# Interface mutations in a minibinder against the DNA polymerase III chi subunit

The target is the DNA polymerase III chi subunit.

Target sequence: MTRIDFHSNVPDKLGYACRLIRKAYGAGQKLVVHGAPEQLAQLDARLWTFSALDFLPHCGVDSPNAAVTPIVLAAALDQAPHHQLLINLGAEPPAQFASFERMIEVVGSDADDRAAGRERFRLYRERGYPLAHHDIAQAGQAGQGAPSAQAKGDAA

Starting binder sequence: GMSDEEEAKILFKKIKELVKNMPKLQKYLKNIEEEMKISPYDEPLKALKGALKWVEAVIEASKQ

Folding the sequences together gives this model.
Amino acid sequence: MTRIDFHSNVPDKLGYACRLIRKAYGAGQKLVVHGAPEQLAQLDARLWTFSALDFLPHCGVDSPNAAVTPIVLAAALDQAPHHQLLINLGAEPPAQFASFERMIEVVGSDADDRAAGRERFRLYRERGYPLAHHDIAQAGQAGQGAPSAQAKGDAA
Amino acid sequence: GMSDEEEAKILFKKIKELVKNMPKLQKYLKNIEEEMKISPYDEPLKALKGALKWVEAVIEASKQ
Repeated sequence: MTRIDFHSNVPDKLGYACRLIRKAYGAGQKLVVHGAPEQLAQLDARLWTFSALDFLPHCGVDSPNAAVTPIVLAAALDQAPHHQLLINLGAEPPAQFASFERMIEVVGSDADDRAAGRERFRLYRERGYPLAHHDIAQAGQAGQGAPSAQAKGDAA
Repeated sequence: GMSDEEEAKILFKKIKELVKNMPKLQKYLKNIEEEMKISPYDEPLKALKGALKWVEAVIEASKQ
């Protein structure tokens, strides 16, 4: 059953996603990042310029390169080439998220995103998924430079 | 043996030739070139090795 980790109260959702992607890629994981098409377009641009010293190979799920690319950006998951880690940046539960071993839910600090995040958390809890929750803003001061794994918030 | 500086410069030139038709990778290479002016060469070298590995995989996959 998919393990679901909520990372909430994130002030810069796309910057945080870049750091999560870097950690997961550096640990040898293959991953899919889900979100709205405009979020993924902005993330794509950020990943190319995030850090010159961190080459983060990525492409869209519709790319012919998806099968050989460790970081795949997908608005729809039906053709996802990897099923180890899913990062959700979107407001809705990703269709087919249950096919992944783990999902990280990234929830921004604005009121609308927090409300959408609470709806997703309630849905997953009602369906019996293993859930953990990390409030990133409250852990952010201690979490920067911390030896915590995979941005698990204050537990890391 | 080859120094990290010599190896990084060789890899940079090789990747630059391979990605002539890949504008986003060309932009990444310009950023790496700037880092090579101010960083120890072991860090840029690691990034260039990763880039080469992926670029070669992409080119090989495109022949399928």

All structures are computer models, and every effect on binding is predicted from them rather than measured.

## Helices 2 and 3 opposite target W48, L53 and F55

The starting design, which serves as the initial reference, receives I32Q, S39V, A47S and A51K together. Binder I32 in helix 2 rests on target A52, and loop residue S39 grazes target L53. In helix 3, A47 and A51 lie against target L53 and F55, respectively. Predicted binding deteriorates sharply, and no reliable pose emerges. Polar or charged groups may suit this hydrophobic patch poorly, although no single mutation can be blamed.

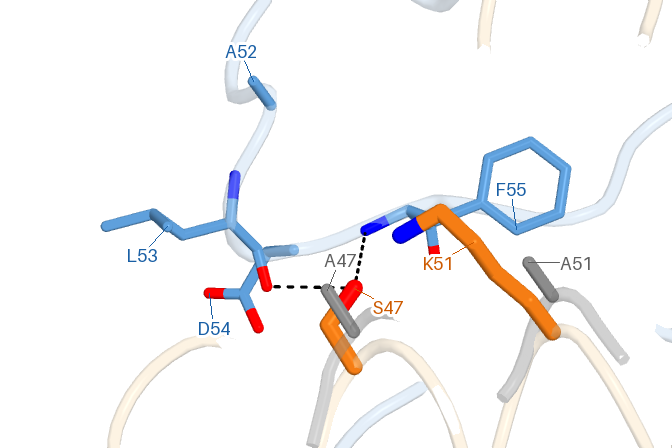
Binder A51K and A47S with target A52, L53, D54 and F55; old side chains are gray, new ones orange and target residues blue. Here and below, any dashes link polar atoms that lie close in one sampled model; only those that persist from model to model count as bonds in the text.

The next variant combines K24H, K27N, Y28I and A57I. In helix 2, K24 forms a salt bridge with target D44 and leans on W48, while Y28 contacts target W48, A52 and F55 and hydrogen-bonds to the A52 backbone. Binder K27 and A57 only brush target T49 and V68, respectively. The combination greatly reduces modelled affinity, and the binder cannot be placed with confidence. Losing the salt bridge and the tyrosine ring together is a plausible cause.

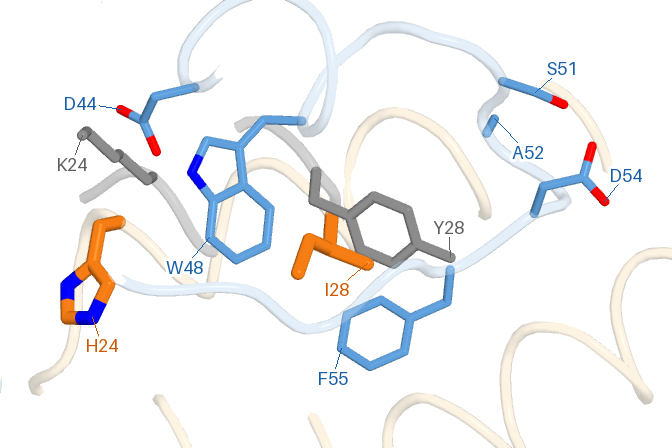
Binder Y28I and K24H with target D44, W48, A52 and F55.

## Helix 3 along the target surface from L53 to P70

W54Y replaces a binder tryptophan that touches target W48, F55, P57 and T69 and hydrogen-bonds to T69. The variant gains predicted affinity and becomes the reference. Tyrosine gives up W48 but reaches target P70, keeping the other contacts and the hydrogen bond. Its smaller ring may fit better between the prolines while still offering T69 a polar partner.

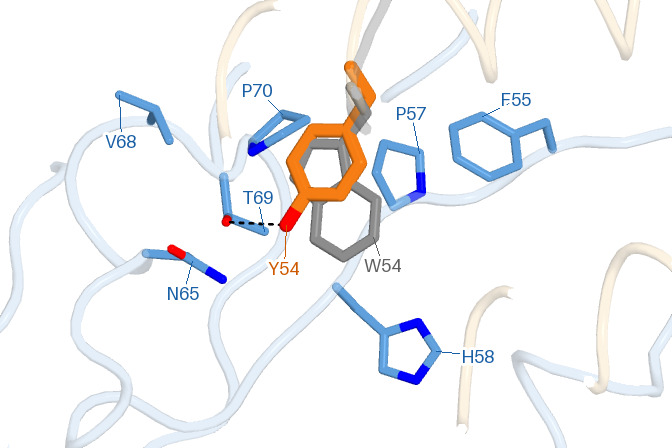
Binder W54Y with target F55, P57, T69 and P70.

A51V enlarges the binder alanine that faces target F55. Computed binding improves greatly, and the mutation is carried forward. Valine meets the same phenylalanine, while binder I32 loosens its contact with target A52. The two added methyl groups probably fill the space beside the aromatic ring more completely.

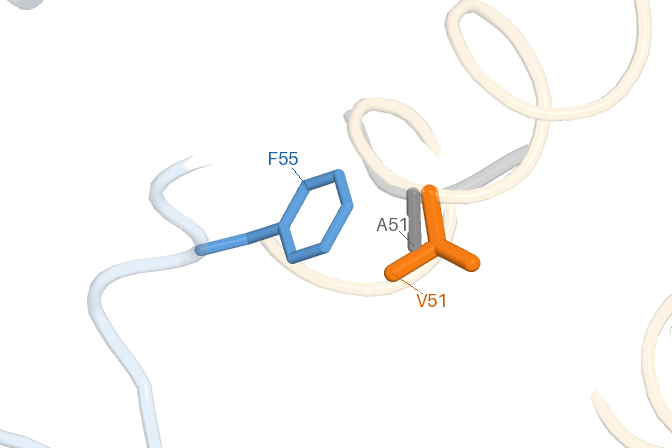
Binder A51V with target F55.

A61H alters an alanine near the end of helix 3 that sits against target V68. In the modelled complex the change enhances affinity, and it joins the reference. Histidine retains V68 and adds a hydrogen bond to the backbone of target P64. That bond, which an alanine side chain cannot make, likely explains the gain.

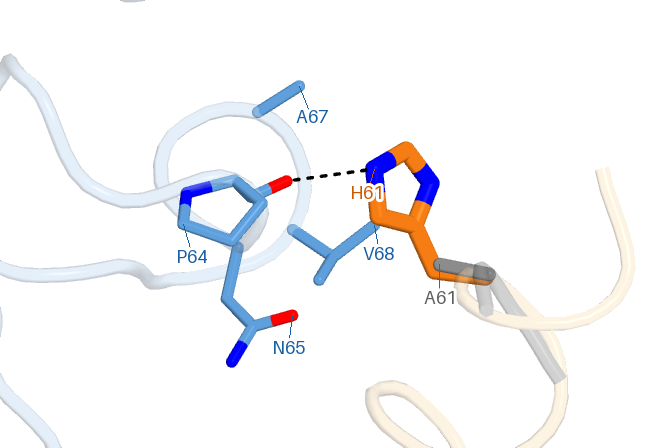
Binder A61H with target P64, N65, A67 and V68.

A47T replaces the binder alanine resting on target L53. The variant keeps roughly the same predicted affinity and is not adopted. Threonine maintains the contact and hydrogen-bonds to the L53 backbone. The new bond may only repay the cost of removing water from the hydroxyl group.

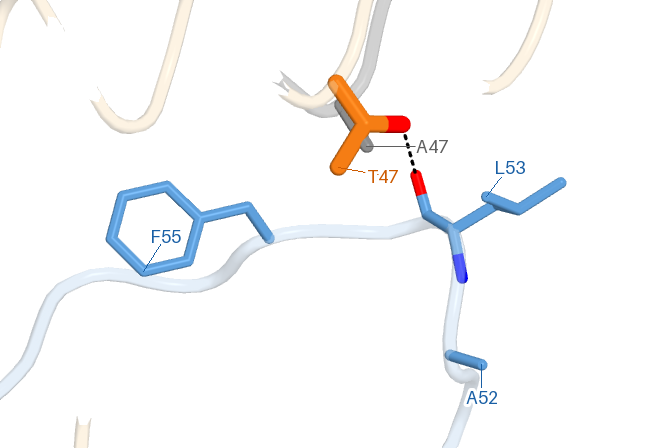
Binder A47T with target A52, L53 and F55.

E43V, A47Q, V51F and Y54M are introduced together along helix 3. Binder E43 and A47 contact target L53, V51 contacts target F55, and Y54 spans target F55, P57, T69 and P70. Predicted binding falls far below the reference, with no dependable pose to inspect. Phenylalanine may crowd position 51, and methionine lacks the ring and hydroxyl used at 54, but the individual effects cannot be separated.

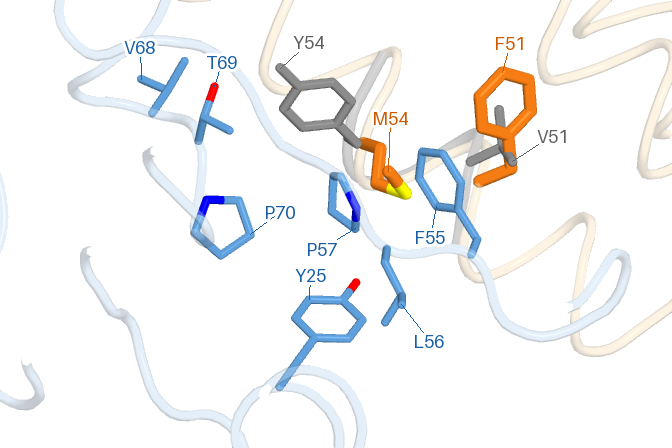
Binder Y54M and V51F, superimposed on the reference pose, with target F55, P57, T69 and P70.

## The rim and surrounding binder surface

K27E reverses the charge of a helix 2 residue that has no persistent target partner in the reference. The change is neutral for computed affinity and is left out. Glutamate finds no partner either, and the salt bridge between binder K24 and target D44 disappears, which suggests that this bridge contributes little by itself.

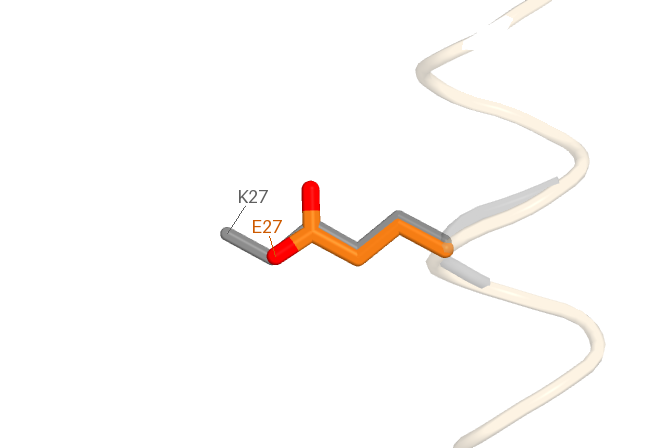
Binder K27E, with no target residue close enough to draw.

E56K makes the opposite charge swap at a helix 3 position that does not consistently touch the target. The variant retains its predicted affinity, and the reference stands. Lysine also stays clear of the target, which probably explains the tolerance.

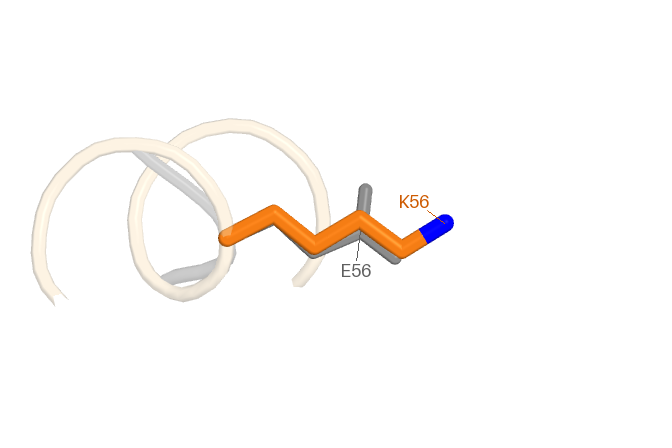
Binder E56K, with no target residue in range.

K16E changes a helix 1 lysine that lacks any stable target contact. Modelled binding holds steady, so K16 remains. Glutamate is likewise unengaged, apparently too distant for its charge to matter.

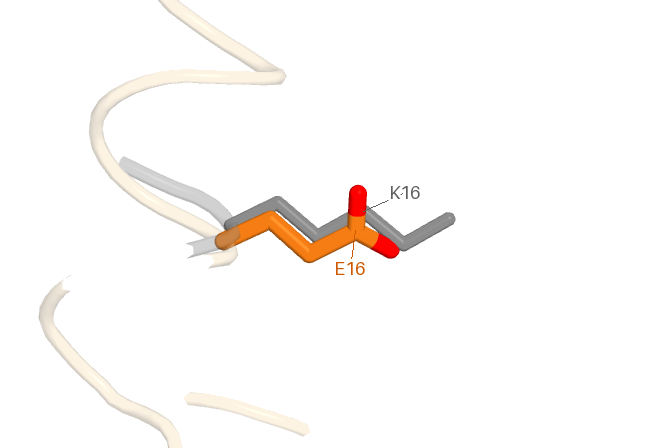
Binder K16E, with no target residue near enough to show.

A57F places an aromatic ring where a helix 3 alanine skims target V68. The mutation reduces predicted affinity and is discarded. Despite its size, phenylalanine makes only the same glancing contact. The contacts do not explain the loss, though a large hydrophobic group left exposed could be unfavorable.

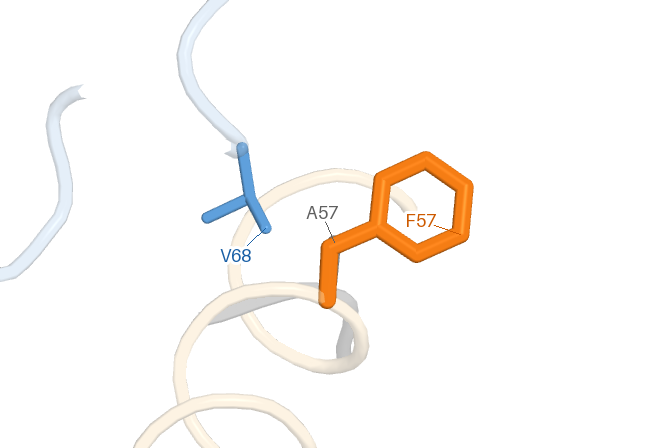
Binder A57F with target V68.

Q26R replaces a helix 2 glutamine that has no regular contact with the target. The variant has about the same computed affinity and is not retained. Arginine establishes no lasting contact, so its extra reach and charge seem to go unused.

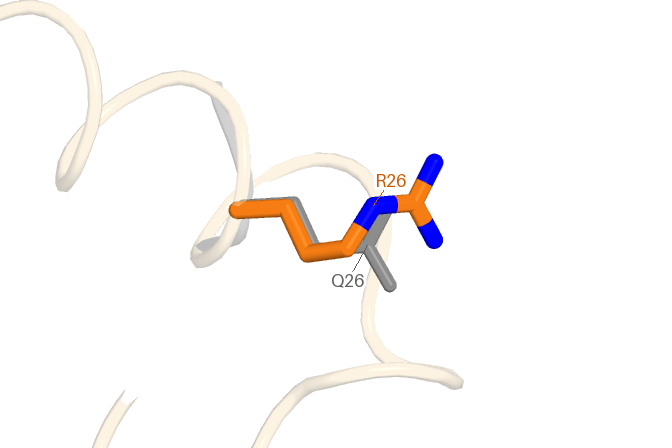
Binder Q26R, with no target residue within drawing distance.

## Contacts around target W48, A52 and L53

N31Q, I32V, P44I and A47T are applied as a group. In helix 2, N31 and I32 lightly touch target W48 and A52, respectively, while P44 and A47 in helix 3 both rest on target L53. Predicted binding improves, and all four mutations enter the reference.

Binder Q31 now hydrogen-bonds to the backbone of target W48, and T47 both contacts target L53 and bonds to its backbone. V32 and I44 make only marginal contact with target A52 and L53, and binder Y28 loses a hydrogen bond it had been making to the target F55 backbone. Because A47T alone is neutral, the gain probably needs at least one of the other mutations. The longer reach of glutamine is a candidate, but no variant isolates it.

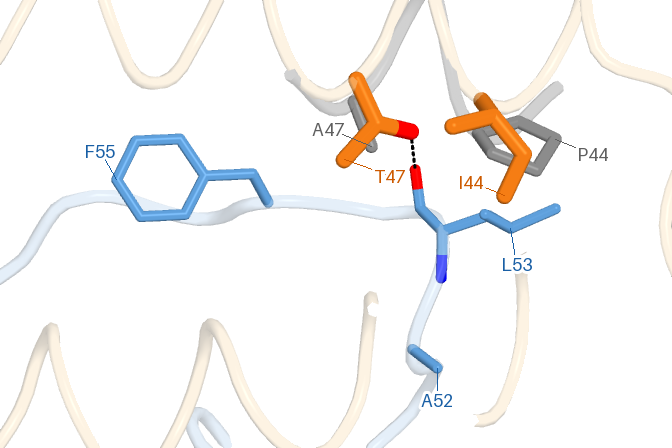
Binder A47T and P44I with target A52, L53 and F55.

## Helix 3 at target N65 and F55, and the helix 1 surface

V58R puts a long, charged side chain in place of the binder valine lying against target N65. The change is affinity-neutral in the model, and valine stays. Arginine touches the same asparagine without adding a hydrogen bond or salt bridge, so its aliphatic stem may simply stand in for valine.

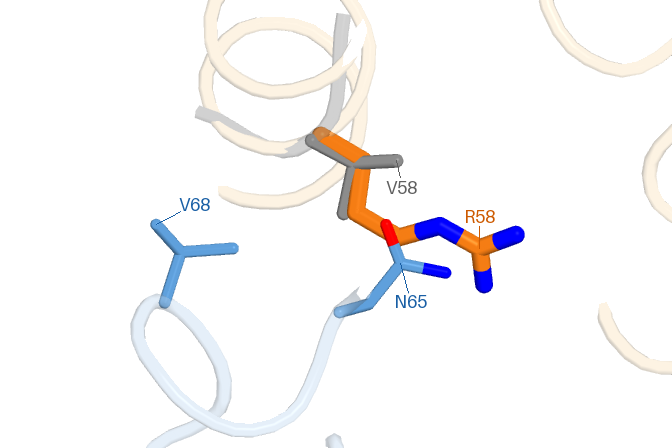
Binder V58R with target N65 and V68.

V51A restores alanine where the binder valine meets target F55. The variant loses predicted affinity, and V51 is kept. Alanine still touches F55, supporting the inference that what matters here is how fully the side chain covers the ring.

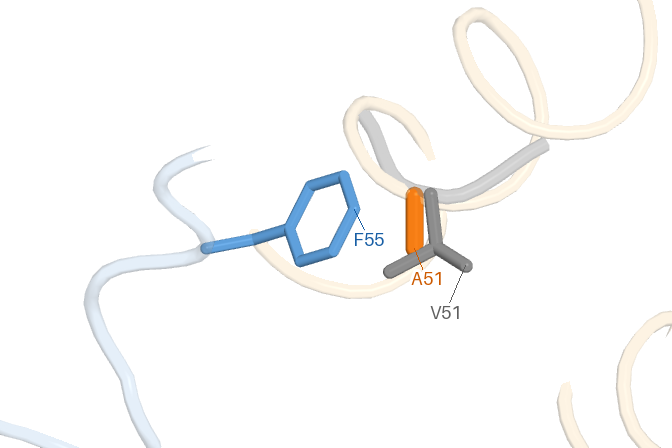
Binder V51A with target F55.

K16E is tested on the updated reference, where the helix 1 lysine still has no stable target partner. Computed binding is essentially unchanged, and the mutation is not adopted. Glutamate stays off the interface. Binder I44 settles more closely against target L53, with no evident benefit.

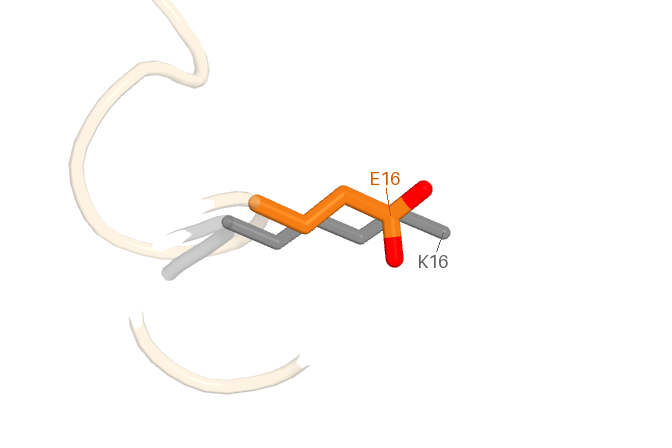
Binder K16E in the updated reference, with no target residue close enough to draw.

## The resulting interface and the target's preferences

The best design carries N31Q, I32V, P44I, A47T, A51V, W54Y and A61H. It is predicted to bind far better than the starting design, and its interface is modelled with confidence.

Final binder sequence: GMSDEEEAKILFKKIKELVKNMPKLQKYLKQVEEEMKISPYDEILKTLKGVLKYVEAVIEHSKQ

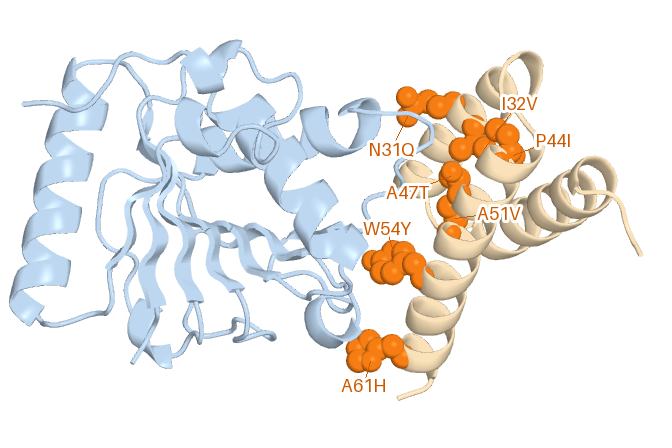
The whole final complex, with the target pale blue, the binder pale orange and side chains that differ from the start as orange spheres.

The predictions favor a binder that closely covers the hydrophobic patch formed by target W48, A52, L53 and F55. Binder K24, L25, Y28 and E35 do this from helix 2, although none is mutated alone. The clearest preferences lie in helix 3: valine over alanine at 51 against target F55, tyrosine over tryptophan at 54 near target P57, T69 and P70, and histidine over alanine at 61, within reach of the target P64 backbone. Binder Q31 and T47 offer further hydrogen bonds to the target backbone, but are favored only as part of a group that includes V32 and I44.

Charge changes at binder positions 16, 26, 27, 56 and 58 make little predicted difference. The models disfavor phenylalanine at rim position 57. Combined mutations also suggest, less directly, avoiding charged or bulky residues at 51 and the loss of the aromatic rings at 28 and 54.